# Mutating an antibody Fv against the RGS1 RGS domain

The target was the RGS domain of Regulator of G-protein signaling 1 from Xenopus laevis.

Target sequence: SLEKLLVSEEGQAVFRAFLKSEFSEENIEFWLACEDYKATNDSEELRCKANVIYQEFIQPNANKQINIDFSTRNSVTKDLLEPTKATFNGAQKMIFILMERDSYPRFLKSEIFFRLA

Starting Fv, numbered sequentially along each chain: VH: QVQLQQSGPRLVRPSQTLSLTCAISGDSKSFSNAYWSWIRQSPSRGLEWLGRTFGLVDGSNDYAVSVKSRITVNPDTSRNQFTLQLNSVTPEDTALYYCARDKRSPGRPLAYYFDYWGQGTLVTVSS VL: QSALTQPASVSGSPGQSITISCTGTSSDVGSMDYVNWYQQHPDKAPKVLLYEVSKRPSGVSSRFSGSKSGNTASLTISGLQAEDQADYHCSSDTISFIPVFGGGTKLTVL

Here is the predicted structure of the unmutated complex.
């Protein structure tokens, strides 16, 4: 399952390589950035990481903008003034579902996955 | 355990393509499930990461923004090698070029470091 | 401008302790949990000294230690020795997992 794949360091690296070959690596990069964000305990680091995640993946014309709905994007934007560990949870869940429905089935049929097996 | 041996020309004329090869020896199993990078060094810019390949897959490469339009990094799994091609070089591409392995830290998927480096190749771009 | 800022040079006498700083200049490296340190002697390739701020590979002296506070990571060399004279580089990754290096610090042992 995608959940099991993303628990392992090798699984994350291999899946990122696959998504890079399809020009959709922003999805796994965002997901991993959110995991790191939630693991951050220092309040200044948390605020800094929230702004970086927003600028790279969320804001209009972001270089690696993820595909999330307008209401989720709005909610993240409002929360940036006082971000919490939960700020990106909704967006992260949407992106996980996107990868699970779209990219992961193709990954299981890919040369990258075959070479691992 | 792993050794990186570089080869390629040391003098390249402006507008030509710089091409370097890095041969990997030792534990060959690490080539296919690893990142392999090119890094250069100059007095004006210090160490500058250029690009990497994930050993088995074309199109899985990452490149530095500064060279993205001119660079290609290609694995050659049949020879345990990977190459750097940098097109349309100028004298500002004069540098000491290294290849390196990008190792993942245990337990931290976001933590990487370069644990093995090639010997370095000084490439001069001059007429 | 590097995303990681280091002093251009530091110096110390044998037996002293010195510290080299590495400061993230953008939110790209605000975590600083992934900072690595490399030692480079003249005409040699860099060699990893520390990874993940403070972890030492096998074979690296305990005289080398690392820490971070906020956006600044520090390499501390205790009991300074003549062979410590070298260039020292910090590195980390952007949030998109792209490697970046600091500008480097030349350590002179007086």
């Amino acid at each position: 399952s995608l959940e099991k794949l993303l628990v392992s360091e090798e699984g994350q690296a291999v899946f990122r390589a696959f998504l890079k070959s399809e020009f959709s690596e922003e999805n796994i990069e965002f997901w991993l950035a959110c995991e790191d964000y939630k693991a951050t305990n220092d309040s200044e680091e948390l605020r800094c990481k929230a702004n970086v995640i927003y600028q790279e993946f969320i804001q209009p014309n972001a270089n690696k903008q993820i595909n999330i709905d307008f209401s989720t994007r709005n909610s993240v934007t409002k929360d940036l003034l006082e971000p919490t560990k939960a700020t990106f949870n909704g967006a992260q869940k949407m992106i996980f579902i996107l990868m699970e429905r779209d990219s992961y089935p193709r990954f299981l049929k890919s040369e990258i996955f075959f070479r691992l097996a | 355990q792993v050794q990186l041996q570089q080869s390629g020309p040391r003098l390249v004329r402006p507008s030509q393509t710089l091409s370097l090869t890095c041969a990997i020896s030792g534990d060959s199993k690490s080539f296919s499930n690893a990142y392999w990078s090119w890094i250069r060094q100059s007095p004006s810019r210090g160490l500058e990461w250029l690009g990497r390949t994930f050993g088995l897959v074309d199109g899985s490469n990452d490149y530095a923004v500064s060279v993205k339009s001119r660079i290609t990094v290609n694995p050659d799994t049949s020879r345990n090698q990977f190459t750097l091609q940098l097109n349309s070089v100028t004298p500002e591409d004069t540098a000491l070029y290294y290849c390196a392995r990008d190792k993942r830290s245990p337990g931290r998927p976001l933590a990487y470091y370069f644990d093995y480096w090639g010997q370095g190749t000084l490439v001069t771009v001059s007429s | 401008q590097s995303a990681l800022t280091q002093p251009a040079s530091v110096s110390g006498s044998p037996g002293q302790s010195i510290t080299i700083s590495c400061t993230g200049t953008s939110s790209d490296v605000g975590s600083m949990d992934y900072v690595n340190w490399y030692q480079q002697h003249p005409d040699k390739a860099p060699k990893v000294l520390l990874y993940e701020v403070s972890k030492r590979p096998s074979g690296v002296s305990s005289r080398f230690s690392g820490s971070k506070s906020g956006n600044t990571a520090s390499l501390t060399i205790s009991g300074l020795q003549a062979e410590d004279q070298a260039d020292y580089h910090c590195s980390s990754d952007t949030i998109s997992f792209i490697p970046v290096f600091g500008g480097g610090t030349k350590l002179t042992v007086l």

All structures and binding outcomes here are predictions drawn from modeled interfaces, not measurements.

## Light-chain S31Y

The first candidate, light-chain S31Y, was a probable loss in predicted binding, so the starting design was retained. Ser31 had only grazed target Lys49, whereas tyrosine rested against Lys49 and Val52. Elsewhere, heavy-chain Arg104 traded its salt bridge with target Glu9 for a hydrogen bond to Gln12, which may have offset the added packing.

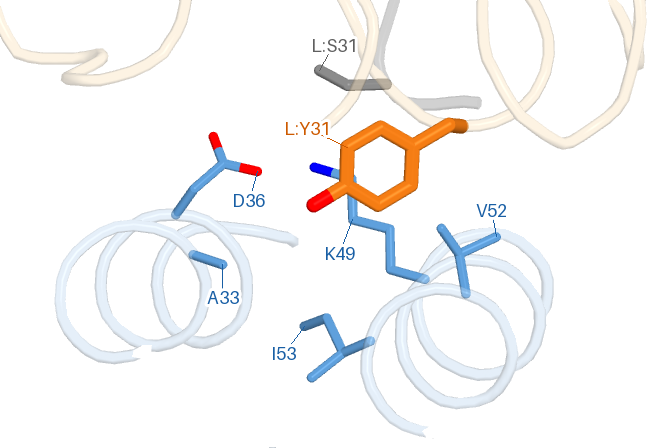
Light-chain S31Y, with the old side chain gray, the new one orange and target residues, including Lys49 and Val52, blue. Only one of the repeated predictions is pictured each time, with dashes for its possible hydrogen bonds; the text goes by what most predictions agree on, which may be fewer bonds.

## Light-chain I95L

Light-chain I95L reduced predicted binding and was set aside. Isoleucine had lain against target Ala33, Val52, Ile53, Glu56 and Phe57, but leucine kept only Val52, and the pose shifted. The two isomers branch at different carbons, so shape probably altered the fit to this largely hydrophobic patch.

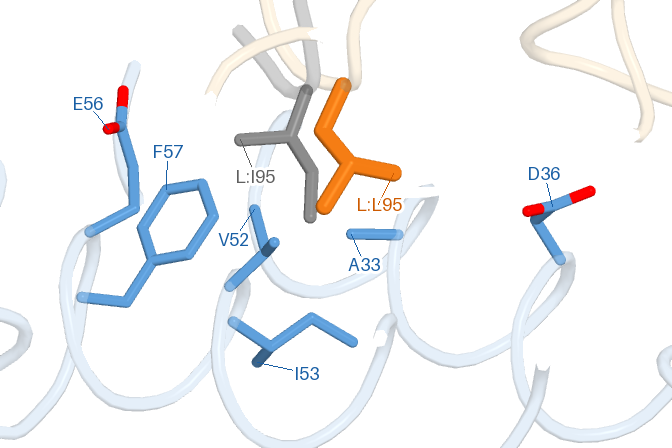
Light-chain I95L with target Ala33, Val52, Ile53, Glu56 and Phe57.

## Light-chain S27M and G30R

Together, light-chain S27M and G30R were predicted to be severely damaging and were dropped. Ser27 had brushed target Val52 and Gln55, while Gly30 had no consistent partner. The mutant could not be placed reliably on the target, so its contacts offered no explanation.

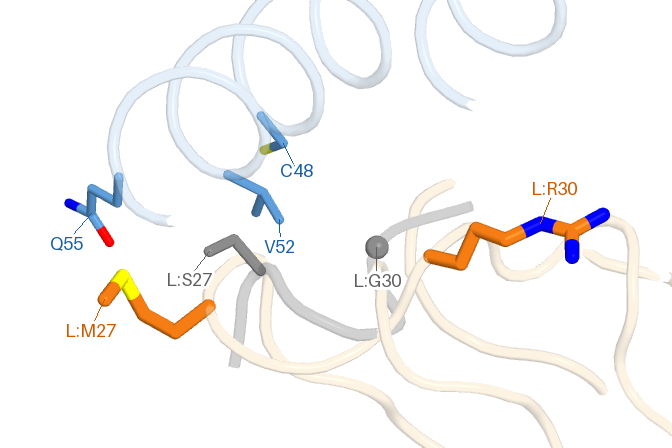
Light-chain S27M and G30R with target Cys48, Val52 and Gln55.

## Heavy-chain F54L

Heavy-chain F54L gave a large predicted loss and was rejected. Phe54, in CDR-H2, had covered Val14 and Ala17 on a target helix. With leucine, no dependable binding mode emerged, suggesting that a smaller hydrophobic group could not replace the broad aromatic ring.

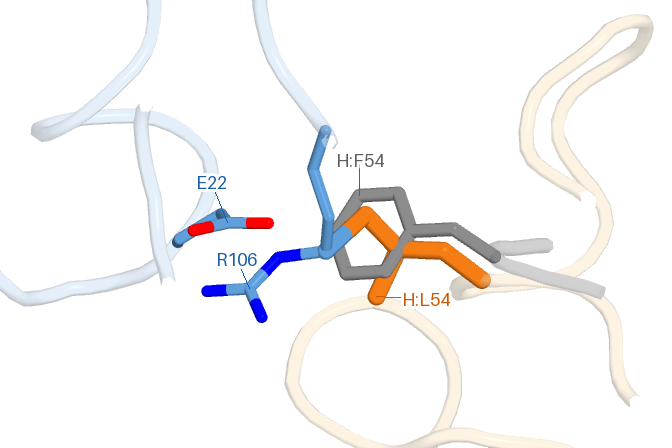
Heavy-chain F54L with target Glu22 and Arg106, the old binder superimposed on the new pose.

## Heavy-chain S60N and light-chain S31G

The candidate pairing heavy-chain S60N with light-chain S31G was expected to be a much weaker binder and was not kept. Heavy-chain Ser60 had sat against target Ala17, and light-chain Ser31 had just reached Lys49. The new complex was too uncertain to interpret, and the pairing did not separate the mutations' effects.

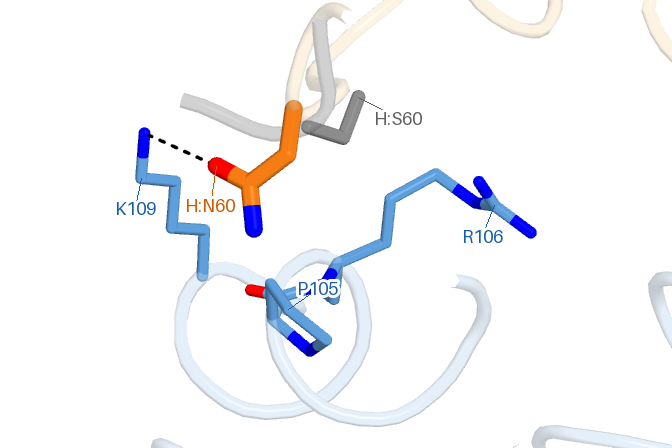
Heavy-chain S60N with target Pro105, Arg106 and Lys109, the old binder superimposed on the new pose.

## Heavy-chain R52E and light-chain Y34N

Combining heavy-chain R52E with light-chain Y34N sharply reduced predicted binding, leaving the start as the best design so far. Heavy-chain Arg52 had been near the like-charged target Arg16, and light-chain Tyr34 had hydrogen-bonded to target Asp36. Charge reversal could in principle relieve repulsion, while the shorter asparagine could forfeit the hydrogen bond, but no trustworthy pose was available to check either idea.

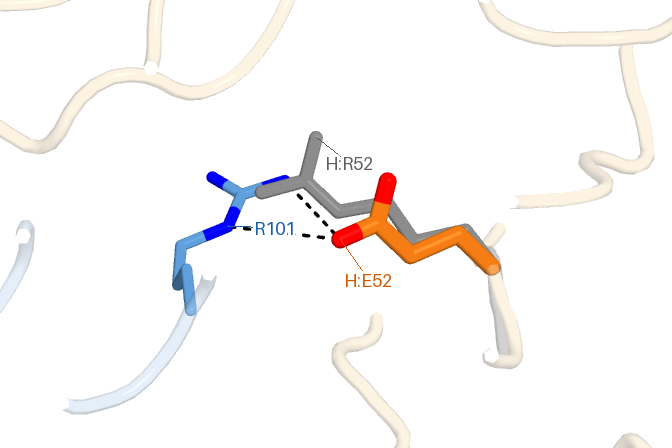
Heavy-chain R52E with target Arg101, the old binder superimposed on the new pose.

## Heavy-chain D58I and light-chain I95L

Heavy-chain D58I with light-chain I95L was predicted to be advantageous, and this candidate became the best design so far. Heavy-chain Asp58 had lacked a stable contact, and isoleucine only skimmed target Arg115. In a shifted pose, light-chain Leu95 met target Val52, Ile53, Glu56 and Phe57, giving up only Ala33.

Because I95L alone had been a predicted loss, D58I appeared to make the difference. Its sparse contact did not explain why, although removing a charge from CDR-H2 may have let the antibody settle differently.

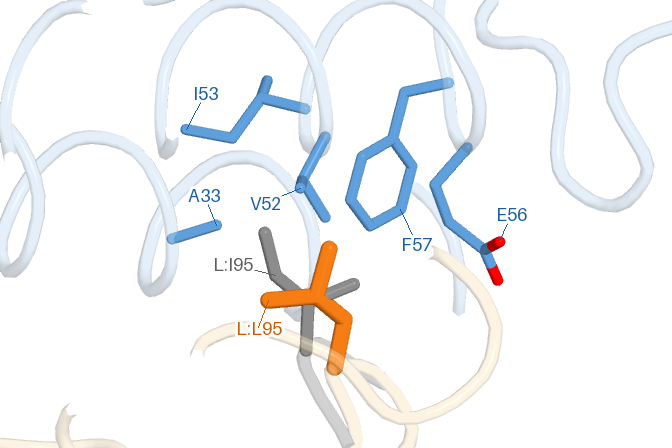
Light-chain I95L with target Ala33, Val52, Ile53, Glu56 and Phe57.

## Light-chain S31Y and M32F

Light-chain S31Y and M32F left predicted binding essentially unchanged and were not adopted. Ser31 had leaned on target Lys49. Tyrosine also reached Ala33, Asp36, Val52 and Ile53 and hydrogen-bonded to the Ala33 backbone. Light-chain Phe32 met target Asp36, where methionine had made no lasting contact. However, the pose moved and light-chain Ser96 lost its hydrogen bond to target Lys64, so gains and losses may have canceled.

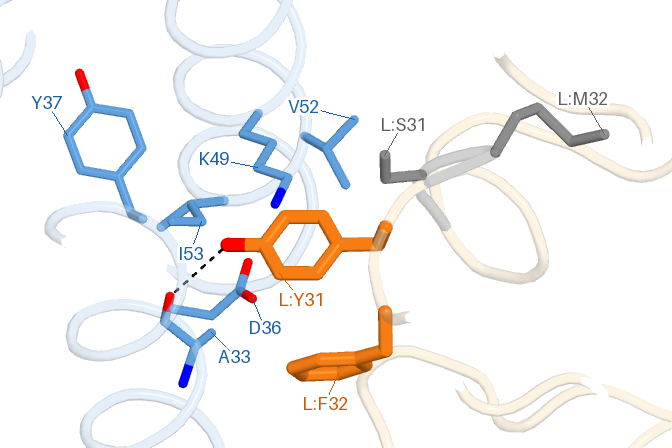
Light-chain S31Y and M32F with target Ala33, Asp36, Lys49, Val52 and Ile53.

## Light-chain F97R

Light-chain F97R improved predicted binding and was carried forward. Phe97, in CDR-L3, had pressed against target Arg16 and Leu32, yet arginine found no regular partner. Meanwhile, heavy-chain Tyr35 gained contact with target Glu9, and heavy-chain Pro109 with target Glu35. The benefit was probably indirect, perhaps because removing the ring let the heavy-chain loops sit more snugly.

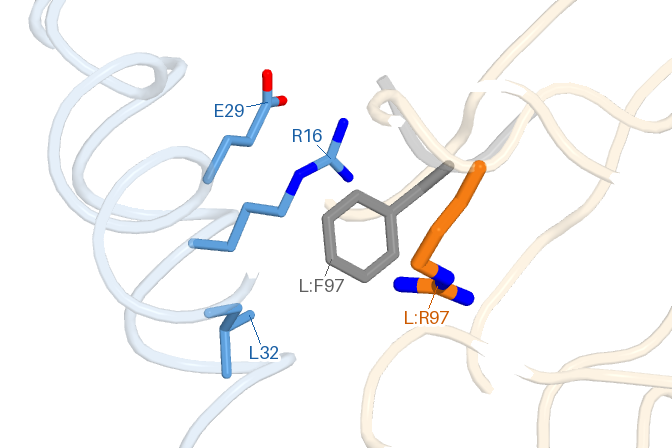
Light-chain F97R with target Arg16, Glu29 and Leu32.

## Light-chain S31Y and L95I

The combination of light-chain S31Y and L95I was predicted to be tolerated, without enough benefit to be kept. Tyr31 gave up serine's hydrogen bond to target Glu45, held Lys49 and added Val52. Light-chain Ile95 added target Ala33, Glu56 and Phe57 to leucine's Val52 and Ile53. Broader packing again brought no predicted gain.

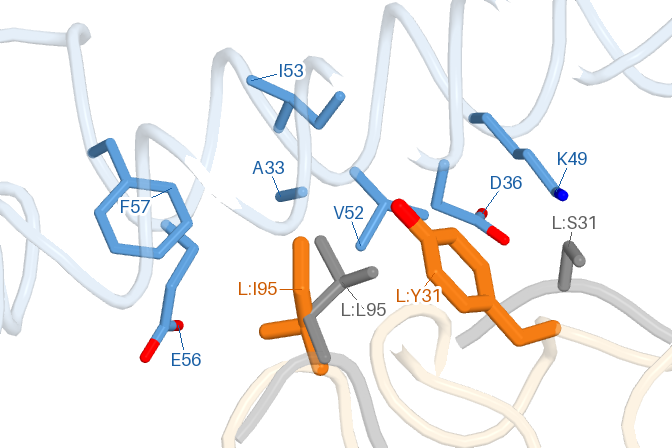
Light-chain L95I and S31Y with target Ala33, Lys49, Val52, Ile53, Glu56 and Phe57.

## Light-chain S27M

Predicted binding was about the same with light-chain S27M, so serine stayed. Ser27 had made glancing contact with target Val52 and Gln55, and methionine brushed only Gln55. This tolerance at the rim pointed toward G30R as the cause of the earlier paired loss, although the background had since changed.

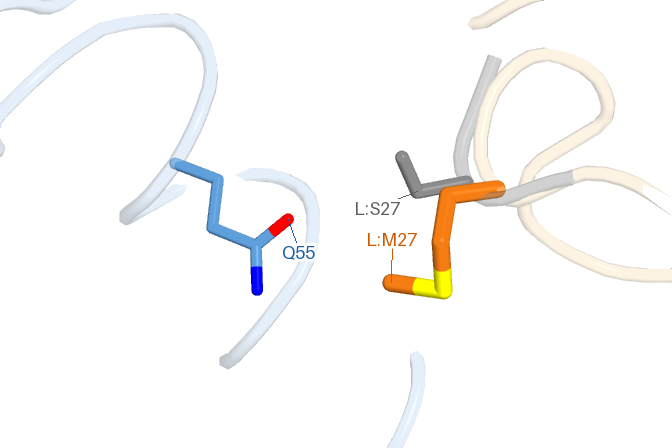
Light-chain S27M with target Gln55.

## Light-chain M32F

On its own, light-chain M32F was predicted to be damaging and was discarded. Methionine had scarcely reached target Glu45, whereas phenylalanine lay against Lys49 and Val52. Across the interface, heavy-chain Tyr35 and Phe54 both lost target Glu9. Accommodating the rigid ring may have disturbed the fit elsewhere.

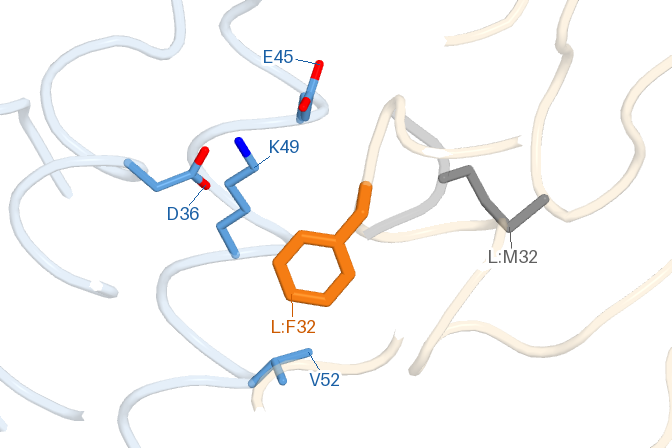
Light-chain M32F with target Asp36, Glu45, Lys49 and Val52.

## Light-chain S31G

Light-chain S31G produced a predicted gain and joined the best design so far. Serine had hydrogen-bonded to target Glu45 and rested on Lys49, while glycine merely skirted both, so the contacts did not explain the improvement. Glycine permits backbone angles that other residues disfavor and may have relaxed CDR-L1. The result also cast suspicion on heavy-chain S60N, its earlier partner in a different background.

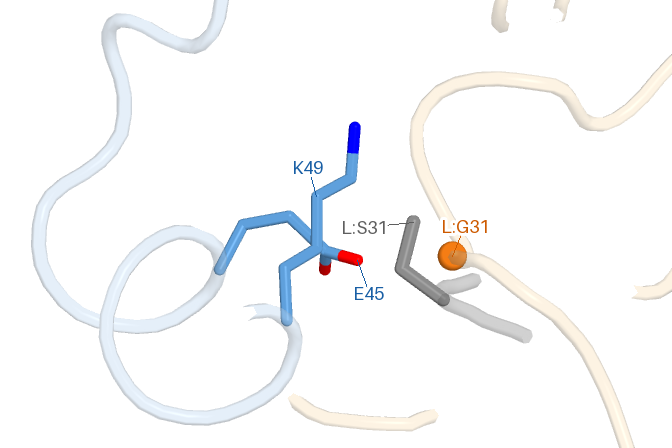
Light-chain S31G with target Glu45 and Lys49.

## Light-chain M32F beside Gly31

With glycine now next door, light-chain M32F caused a large predicted loss and was again rejected. Met32 had no persistent target contact, and phenylalanine once more reached target Lys49 and Val52. This time heavy-chain Pro109, Leu110 and Tyr112 lost their packing against target Glu35, Asp36 and Glu9, respectively, and light-chain Arg97 approached the like-charged target Arg16. The ring seemed to gain its contacts at the expense of CDR-H3.

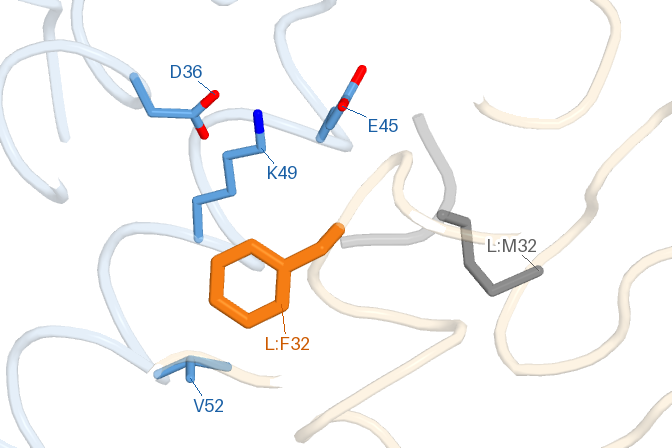
Light-chain M32F with target Asp36, Glu45, Lys49 and Val52.

## Heavy-chain V57E

Heavy-chain V57E was predicted to be neutral and was not carried forward. Valine had no stable partner in this design, and glutamate came just within reach of target Arg115 without forming a salt bridge. Such loosely associated charges, probably exposed to water, would be expected to contribute little.

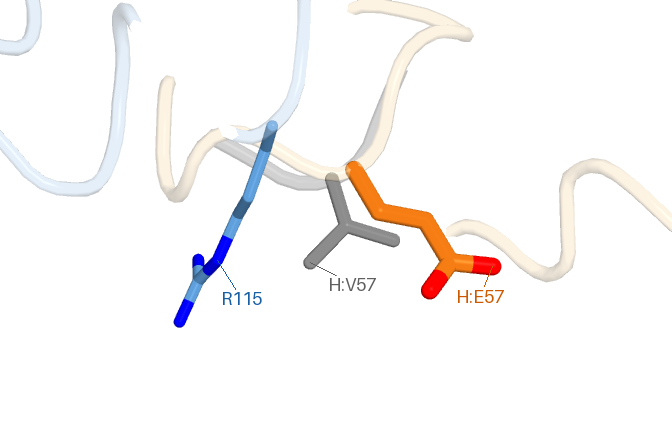
Heavy-chain V57E with target Arg115.

## Light-chain G31Y and R97F

With light-chain G31Y and R97F, the candidate was expected to be a weaker binder, and neither mutation was kept. Unlike glycine, Tyr31 lay against target Ala33, Lys49, Val52 and Ile53 and hydrogen-bonded to the Ala33 backbone. Light-chain Phe97 replaced an unengaged arginine and met target Glu29 and Leu32. The pose shifted, however, breaking hydrogen bonds to target Gln12 and Lys20 and bringing heavy-chain Arg52 near target Arg16. Both mutations removed a previously favorable residue, so either could have contributed.

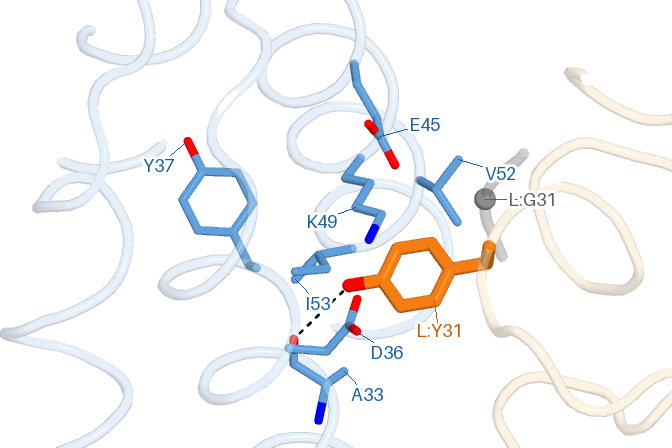
Light-chain G31Y with target Ala33, Lys49, Val52 and Ile53.

## Heavy-chain Y112R

Heavy-chain Y112R lowered predicted binding, so tyrosine was retained. Tyr112, in CDR-H3, had both packed against and hydrogen-bonded to target Glu9. Arginine formed a salt bridge there instead, while the bridge between heavy-chain Asp62 and target Lys20 disappeared. The new charge pair apparently did not repay the lost interactions.

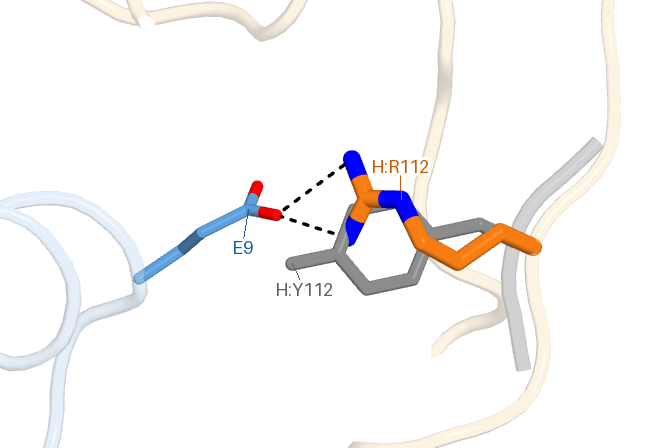
Heavy-chain Y112R with target Glu9.

## Heavy-chain R104Y

Heavy-chain R104Y was predicted to be highly damaging and was rejected. Like arginine, tyrosine lay against target Glu9 and hydrogen-bonded to Gln12, so the local contacts did not account for the loss. The pose changed, separating heavy-chain Phe54 from target Glu10 and heavy-chain Pro109 from target Glu35. Arginine's positive charge may have helped orient the antibody over the acidic Glu9 and Glu10.

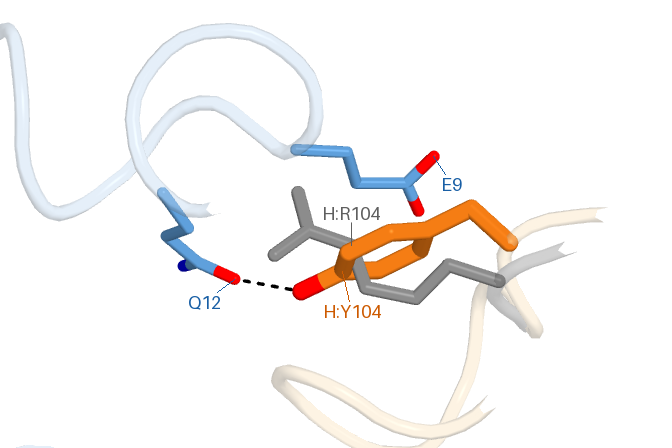
Heavy-chain R104Y with target Glu9 and Gln12, the old binder superimposed on the new pose.

## Heavy-chain D58I with light-chain S31G, I95L and F97R

The best design overall carried these four mutations. Its interface was modeled with confidence, and it was expected to be a much stronger binder than the start.

Final sequences: VH: QVQLQQSGPRLVRPSQTLSLTCAISGDSKSFSNAYWSWIRQSPSRGLEWLGRTFGLVIGSNDYAVSVKSRITVNPDTSRNQFTLQLNSVTPEDTALYYCARDKRSPGRPLAYYFDYWGQGTLVTVSS VL: QSALTQPASVSGSPGQSITISCTGTSSDVGGMDYVNWYQQHPDKAPKVLLYEVSKRPSGVSSRFSGSKSGNTASLTISGLQAEDQADYHCSSDTLSRIPVFGGGTKLTVL

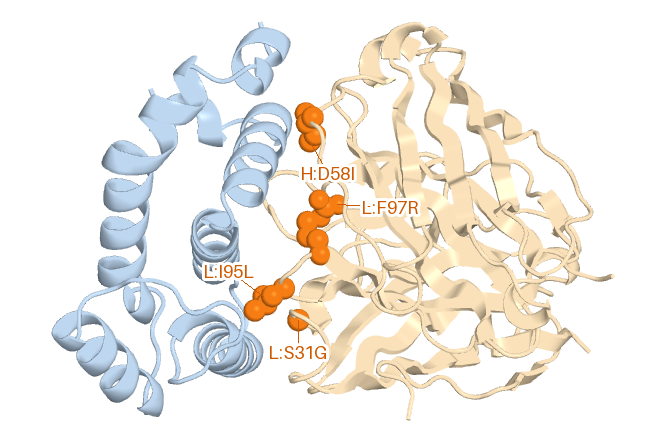
The whole final complex, with the target pale blue, the binder pale orange and side chains that differ from the start as orange spheres.

## What the predictions favor for this target

Along the target helix spanning Glu9 to Lys20, the predictions favored an aromatic ring at heavy-chain 54, arginine at 104 and a hydrogen-bonding tyrosine at 112. Heavy-chain Asp62 paired with target Arg16 and Lys20, while heavy-chain Arg108, Pro109 and Leu110 and light-chain Tyr34 surrounded target Asp36. Light-chain Asp33 and Lys68 supplied opposite charges for target Lys49 and Glu45. These supporting residues were never varied singly.

The patch around target Val52 and Ile53 accepted a branched hydrophobic residue at light-chain 95, with leucine favored only alongside heavy-chain Ile58. Glycine at light-chain 31, methionine at 32 and arginine at 97 were preferred despite making little direct contact.

The predictions argued against aromatic bulk at those three light-chain positions and against exchanging tyrosine and arginine at heavy-chain 104 or 112. They favored a light chain that left the heavy-chain loops well seated over one that simply touched more of the target.